The target is the thiol-disulfide oxidoreductase ResA from Bacillus subtilis.

Target sequence: SEGSDAPNFVLEDTNGKRIELSDLKGKGVFLNFWGTWCEPCKKQFPYMANQYKHFKSQGVEIVAVNVGESKIAVHNFMKSYGVNFPVVLDTDRQVLDAYDVSPLPTTFLINPEGKVVKVVTGTMTESMIHDYMNLIKPGETSG

Starting minibinder: DEEEEEEEEYRRDLRKMRVVFRKFLNGIPPTEEEFELVYDFFMKHNARILRDDPEIVDLFIEMYEFYMMLRAQ

A model of the two together, with the target as the first chain:
Amino acid sequence: SEGSDAPNFVLEDTNGKRIELSDLKGKGVFLNFWGTWCEPCKKQFPYMANQYKHFKSQGVEIVAVNVGESKIAVHNFMKSYGVNFPVVLDTDRQVLDAYDVSPLPTTFLINPEGKVVKVVTGTMTESMIHDYMNLIKPGETSG
Amino acid sequence: DEEEEEEEEYRRDLRKMRVVFRKFLNGIPPTEEEFELVYDFFMKHNARILRDDPEIVDLFIEMYEFYMMLRAQ
């Protein structure tokens, strides 16, 4: 829920690399729950990819949590769709359950302190994605 | 009333889906029409299924992956 600490998790990406949410403290996290079958989820992926190009260097990370699909299915989808951001596999849906997600897509906007500042259900416009990534990016570091 | 009609519709649709799922679990792949029925049901009832019937989420995902692999050939 908004204002709460984001539940921690460890998941593997499609290459077997471990990603742990708590390791991303210090960065804004755009945590997105999706599936290859979910047409509204896929509609916003190009917007996410485009904004990620700009915000990654500003300390914002996308973590796209695939709900329950196999590594092979997700990998093949990513090849055909040109995804440039991290995708992790919640194969047994335990992370989905911990975040109490219903429906897909649902996105949790997490600030650098690990707090959920916004939960968005449904497809976002590119403008919304831009504004939310800007909201959660860390402050300027000058010293 | 509308709430009662929605409940009856969900249960009727779920019974149809269970027949397809049972065949799939027994090694009988769905026909294109059966897959479309299951897909349409899942799209229509996404939020409720995720909340109330999580075990059929697993079955749908397995069937979806199977069917998409066949179409990708």

Every structure here, and every gain, loss or tie, is a computed estimate rather than a measurement.

## Mutant 1

What happens with isoleucine in place of the binder's Phe42 and Phe60, leucine in place of Asp58 and methionine in place of Ile61? Both phenylalanines rest on target Trp37, Asp58 forms a salt bridge with target Arg93, and Ile61 touches target Gly68 and Glu69.

Prediction: The mutant ranks worse than the start. It cannot be placed reliably on the target, so its contacts are unknown. Losing the aromatic rings or the charge pair could be responsible.

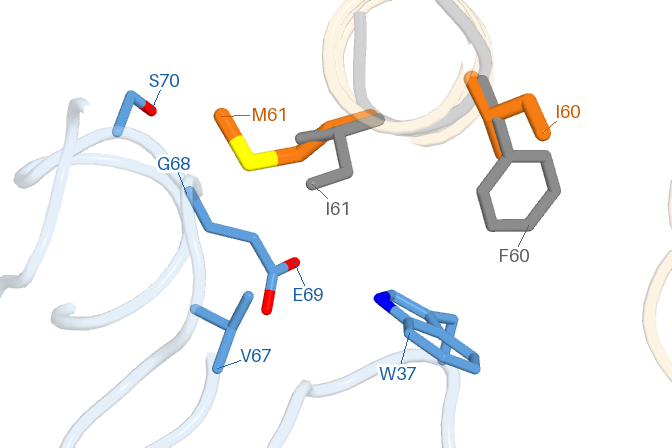
Methionine in place of Ile61 and isoleucine in place of Phe60, overlaid on the earlier pose near target Trp37, Gly68 and Glu69, with old side chains gray, new ones orange and target residues blue. The close-ups each come from a single predicted structure, whose polar contacts are dashed; the description keeps to bonds found in a majority of the models.

## Mutant 2

Binder Asn46 lies against target Trp37, while Ala47 grazes target Ser102 and Pro103. How does the starting design fare with glutamate in place of Asn46 and glycine in place of Ala47?

Prediction: A weaker binder is expected, with no dependable pose. Partly burying a negative charge beside the tryptophan may be costly, though neither swap is tested alone.

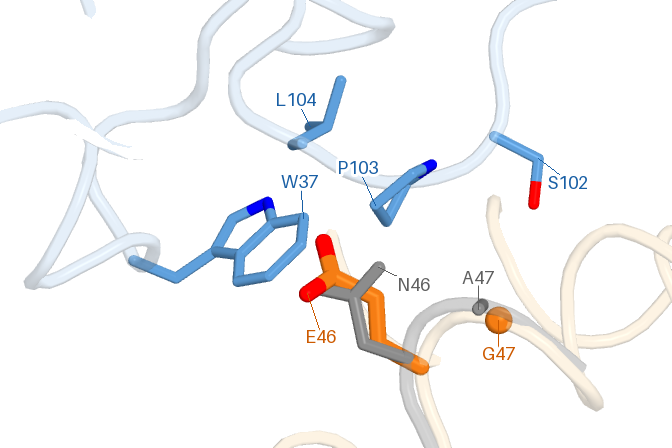
Glutamate in place of Asn46 and glycine in place of Ala47, overlaid on the earlier pose near target Trp37 and Ser102.

## Mutant 3

What follows from tyrosine in place of Pro54 and glutamine in place of Tyr64? The binder proline's backbone hydrogen-bonds to target Arg93, and Tyr64 covers target Thr36 and Trp37.

Prediction: This pair ranks worse than the start, and its placement is uncertain. Glutamine may miss the ring's broad contact, or removing proline may disturb the third helix.

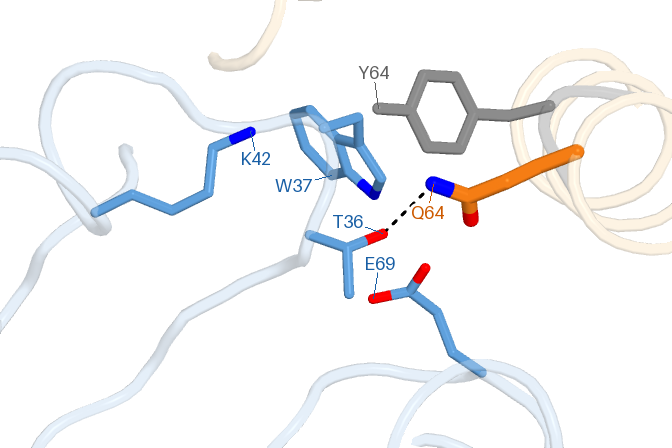
Glutamine in place of Tyr64, near target Thr36 and Trp37.

## Mutant 4

Neither Glu62 nor Arg71, in the binder's third helix, touches the target consistently. Does lysine in place of each matter?

Prediction: The ranking is about the same, and the start remains the best design so far. Neither lysine makes a lasting target contact, which probably explains why even a charge reversal is tolerated.

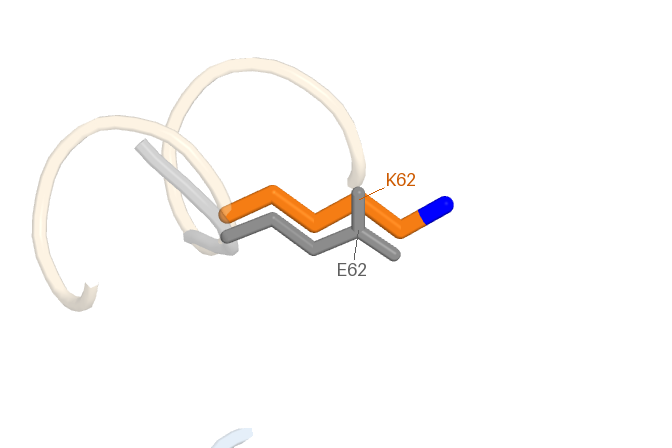
Lysine in place of Glu62, with no target residue close enough to show.

## Mutant 5

What is the effect of serine in place of Asn46, which touches target Trp37, plus tryptophan in place of Val57, which touches target Arg93?

Prediction: The mutant is expected to bind more weakly than the start. No reliable arrangement emerges, but serine may be too short for its site, or tryptophan too bulky.

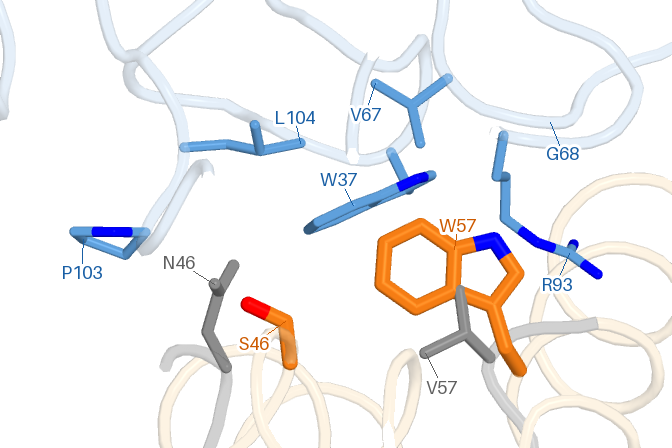
Serine in place of Asn46 and tryptophan in place of Val57, near target Trp37 and Arg93.

## Mutant 6

Binder Ala47 brushes target Ser102 and Pro103, and Arg51 only just reaches that serine. What about glycine in place of Ala47 with lysine in place of Arg51?

Prediction: It ranks better and becomes the best design so far. The Gly47 backbone hydrogen-bonds to target Ser102, and Lys51 forms a salt bridge with target Asp100. Removing a methyl group may let the helix approach this loop. Mutant 2 shares the glycine, which casts suspicion on its glutamate.

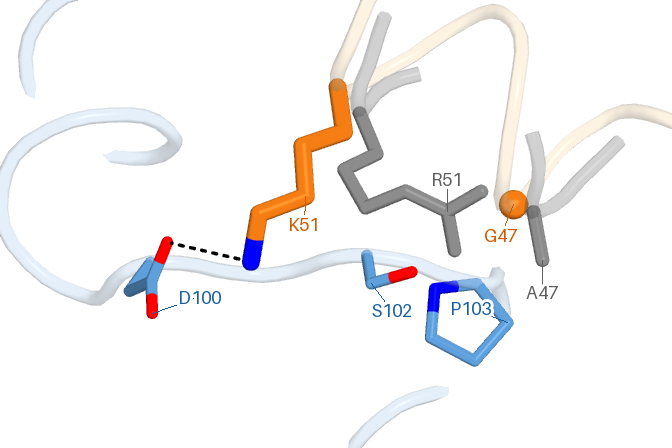
Glycine in place of Ala47 and lysine in place of Arg51, near target Asp100, Ser102 and Pro103.

## Mutant 7

How does this new design respond to threonine in place of Ile61, which sits against target Gly68 and Glu69?

Prediction: It ranks worse, and the modelled pose is unreliable. Threonine is branched like isoleucine but smaller and polar, so this patch probably needs more nonpolar surface.

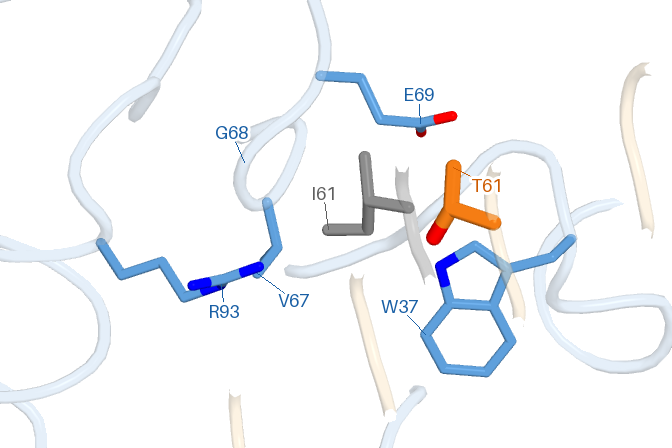
Threonine in place of Ile61, near target Gly68 and Glu69.

## Mutant 8

Binder Lys51 pairs with target Asp100, and Ile61 meets target Gly68 and Glu69. What comes of isoleucine in place of Lys51 and methionine in place of Ile61?

Prediction: The mutant is expected to be a far weaker binder than the best design so far. Its contacts are uncertain. Isoleucine cannot form the salt bridge, and flexible methionine may fit less snugly; either could contribute.

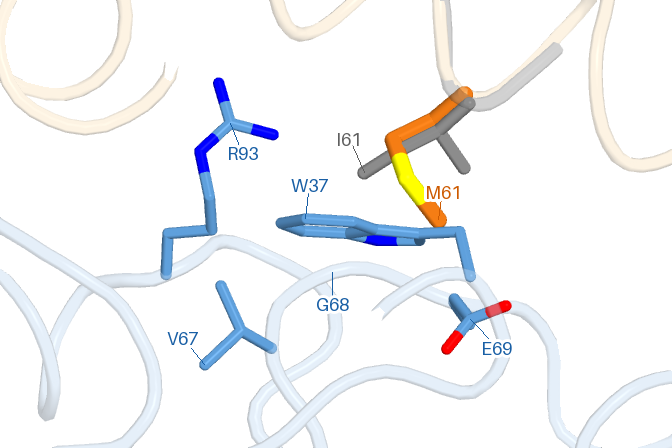
Methionine in place of Ile61, overlaid on the earlier pose near target Gly68 and Glu69.

## Mutant 9

The backbone of binder Gly47 hydrogen-bonds to target Ser102. What does leucine in place of Gly47 do?

Prediction: This single swap ranks far worse and leaves no trustworthy pose. A large side chain probably holds the helix away from a loop that glycine lets it approach.

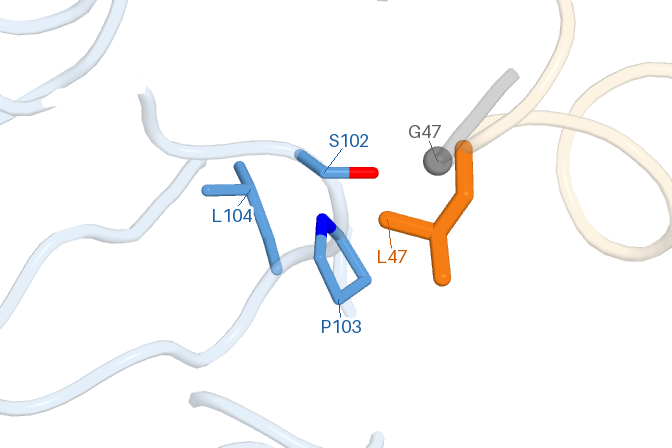
Leucine in place of Gly47, overlaid on the earlier pose near target Ser102, Pro103 and Leu104.

## Mutant 10

Binder Gly47 hydrogen-bonds to target Ser102, while Pro54, Val57 and Asp58 all engage target Arg93. What results from threonine in place of Gly47, aspartate in place of both Pro54 and Val57, and tryptophan in place of Asp58?

Prediction: Much weaker binding is expected, and the binder's position is unresolved. Threonine may crowd the loop, and the new aspartates may not replace the original packing and salt bridge. These effects cannot be separated.

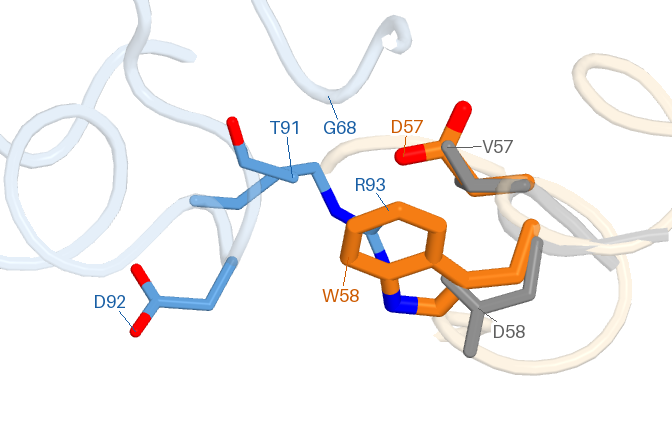
Aspartate in place of Val57 and tryptophan in place of Asp58, overlaid on the earlier pose near target Asp92 and Arg93.

## Mutant 11

In the best design so far, Asn46 touches target Trp37 and hydrogen-bonds to the backbone of target Leu104. How does glutamine in place of Asn46 compare?

Prediction: Glutamine ranks better and is carried forward. It retains both interactions and also packs against target Pro103 and Leu104. Its extra methylene seems to add contact surface while leaving the amide within bonding reach.

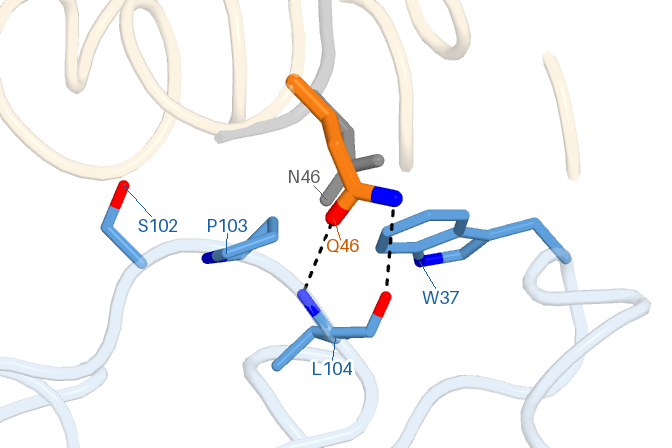
Glutamine in place of Asn46, near target Trp37, Pro103 and Leu104.

## Mutant 12

Binder Gln46 now nestles against target Trp37, Pro103 and Leu104, hydrogen-bonding to the leucine's backbone. What happens with methionine in place of Gln46?

Prediction: The mutant ranks worse, so glutamine stays. Methionine touches the same residues but loses the hydrogen bond, suggesting that the amide matters as well as the length.

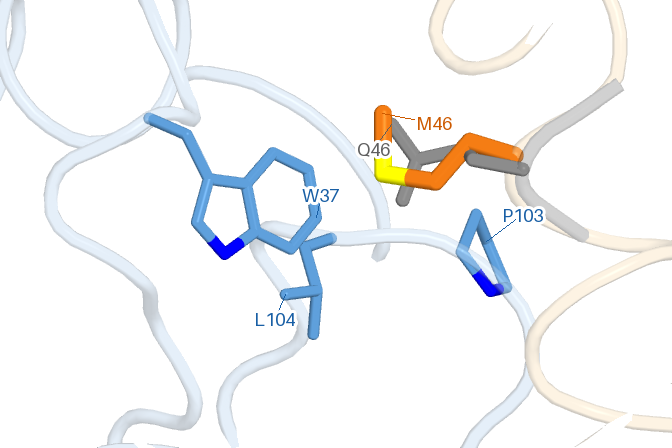
Methionine in place of Gln46, near target Trp37, Pro103 and Leu104.

## Mutant 13

What about isoleucine in place of Leu50 and leucine in place of Val57? The binder's Leu50 contacts target Pro103 and Leu104, and its Val57 leans on target Arg93.

Prediction: A stronger binder is expected, and both swaps are kept. Ile50 touches target Leu104, while Leu57 stays against target Arg93, which loses its hydrogen bond to binder Pro54. These contacts do not explain the gain, though a closer nonpolar fit is possible.

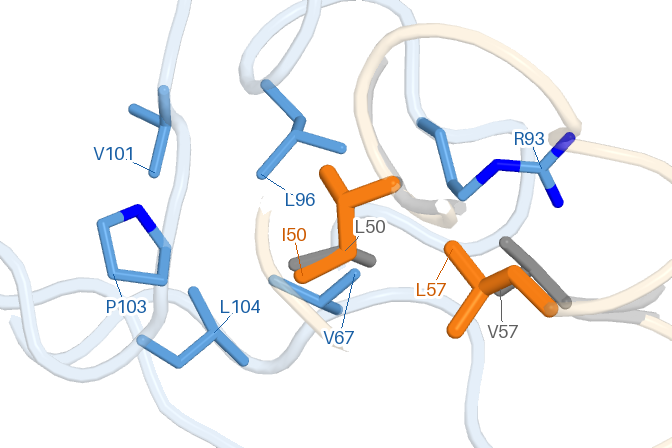
Isoleucine in place of Leu50 and leucine in place of Val57, near target Arg93, Leu96 and Leu104.

## Mutant 14

Binder Tyr39 hydrogen-bonds to the backbone of target Trp37. How does lysine in place of Tyr39 fare?

Prediction: It ranks far worse than the best design so far. Lysine finds no lasting partner on the target. Although it can donate hydrogen bonds, its flexible chain probably cannot position a donor as tyrosine's rigid ring does.

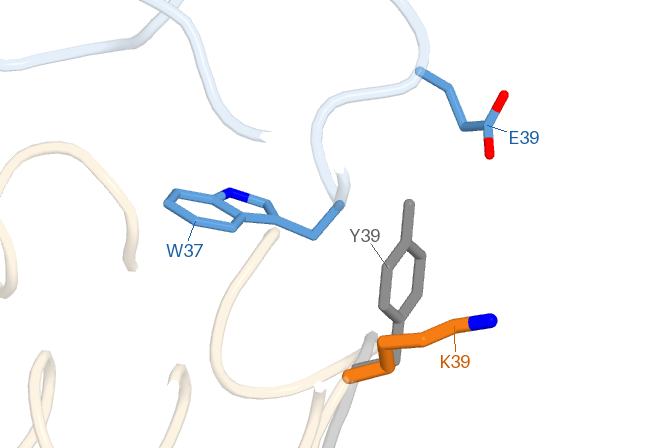
Lysine in place of Tyr39, near target Trp37 and Glu39.

## Mutant 15

What follows from glutamine in place of Glu36, serine in place of Met43, and leucine in place of both Phe41 and Ile61? Binder Glu36 and Phe41 lack consistent target contacts, Met43 touches target Trp37, and Ile61 touches target Gly68 and Glu69.

Prediction: The combination ranks better and is carried forward. Gln36, Leu41 and Ser43 make no lasting target contact, Leu61 rests on target Gly68, and binder Tyr39 now also packs against target Trp37. Binder Glu65 loses a hydrogen bond to the backbone of target Ser70, but no longer sits near the like charge of target Glu69. The new packing and reduced repulsion may help, though no single swap can be credited.

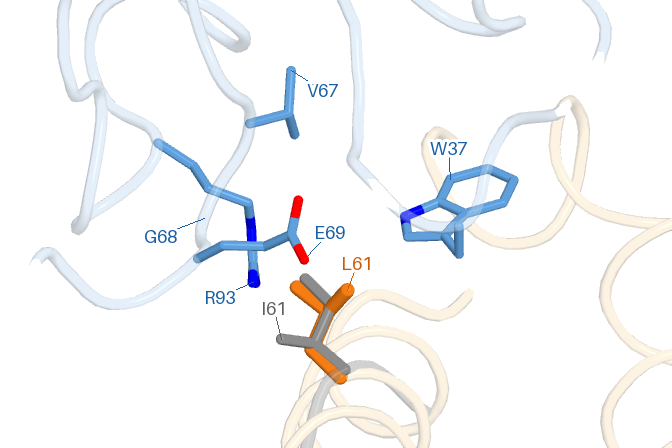
Leucine in place of Ile61, near target Gly68 and Glu69.

## Mutant 16

Binder Leu61 rests on target Gly68, while Glu65 hydrogen-bonds to target Ser70 and touches target Ala73. What is the effect of tryptophan in place of Leu61 and asparagine in place of Glu65?

Prediction: The mutant is expected to bind far more weakly, with no dependable placement. Tryptophan may be too large against the loop, and the shorter asparagine may not reach the serine.

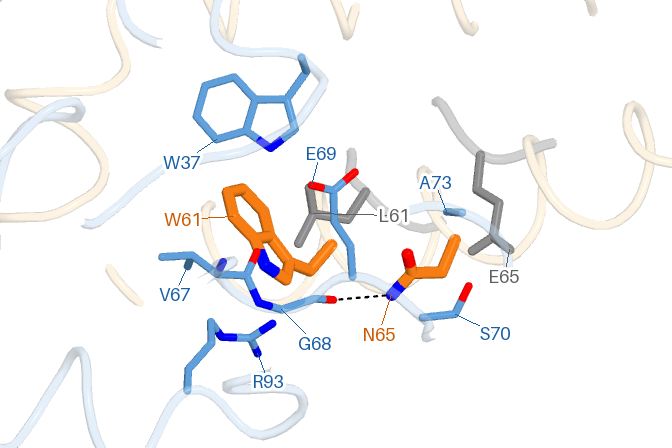
Tryptophan in place of Leu61 and asparagine in place of Glu65, near target Gly68, Ser70 and Ala73.

## What the predictions favor

Mutant 15 is the best design overall. It ranks far better than the start, has a confidently modelled interface, and combines the swaps of mutants 6, 11, 13 and 15.

Final sequence: DEEEEEEEEYRRDLRKMRVVFRKFLNGIPPTEEEFQLVYDLFSKHQGRIIKDDPEILDLFLEMYEFYMMLRAQ

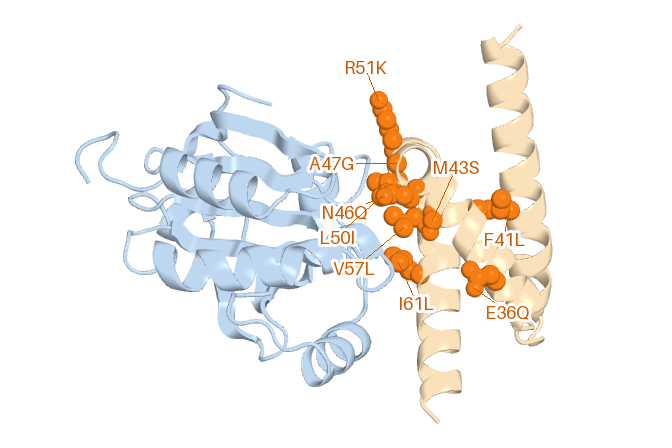
The final complex, with the target pale blue, the binder pale orange and side chains that differ from the start as orange spheres.

The predictions favor surrounding target Trp37 with aromatic binder residues: Tyr39, Phe42, Phe60 and Tyr64. Only Tyr39, which also hydrogen-bonds to that tryptophan's backbone, is tested alone.

Along the target loop from Ser102 to Leu104, they favor glutamine at binder position 46 for packing and a hydrogen bond, tiny glycine at 47, nonpolar isoleucine at 50 and lysine at 51. In the final model, Lys51 rests on target Ser102, and neither its earlier salt bridge nor the Gly47 hydrogen bond appears, so those bonds may be dispensable.

On the binder's third helix, the favored design holds target Arg93 with nonpolar Leu57 and acidic Asp58, sets medium-sized Leu61 against target Gly68, and reaches target Ser70 and Ala73 with Glu65.

Single swaps argue against lysine at binder position 39, losing the amide at 46, bulk at 47 and a small polar residue at 61. Combined swaps suggest, less firmly, avoiding tryptophan at 57, 58 or 61 and preserving the rings around target Trp37.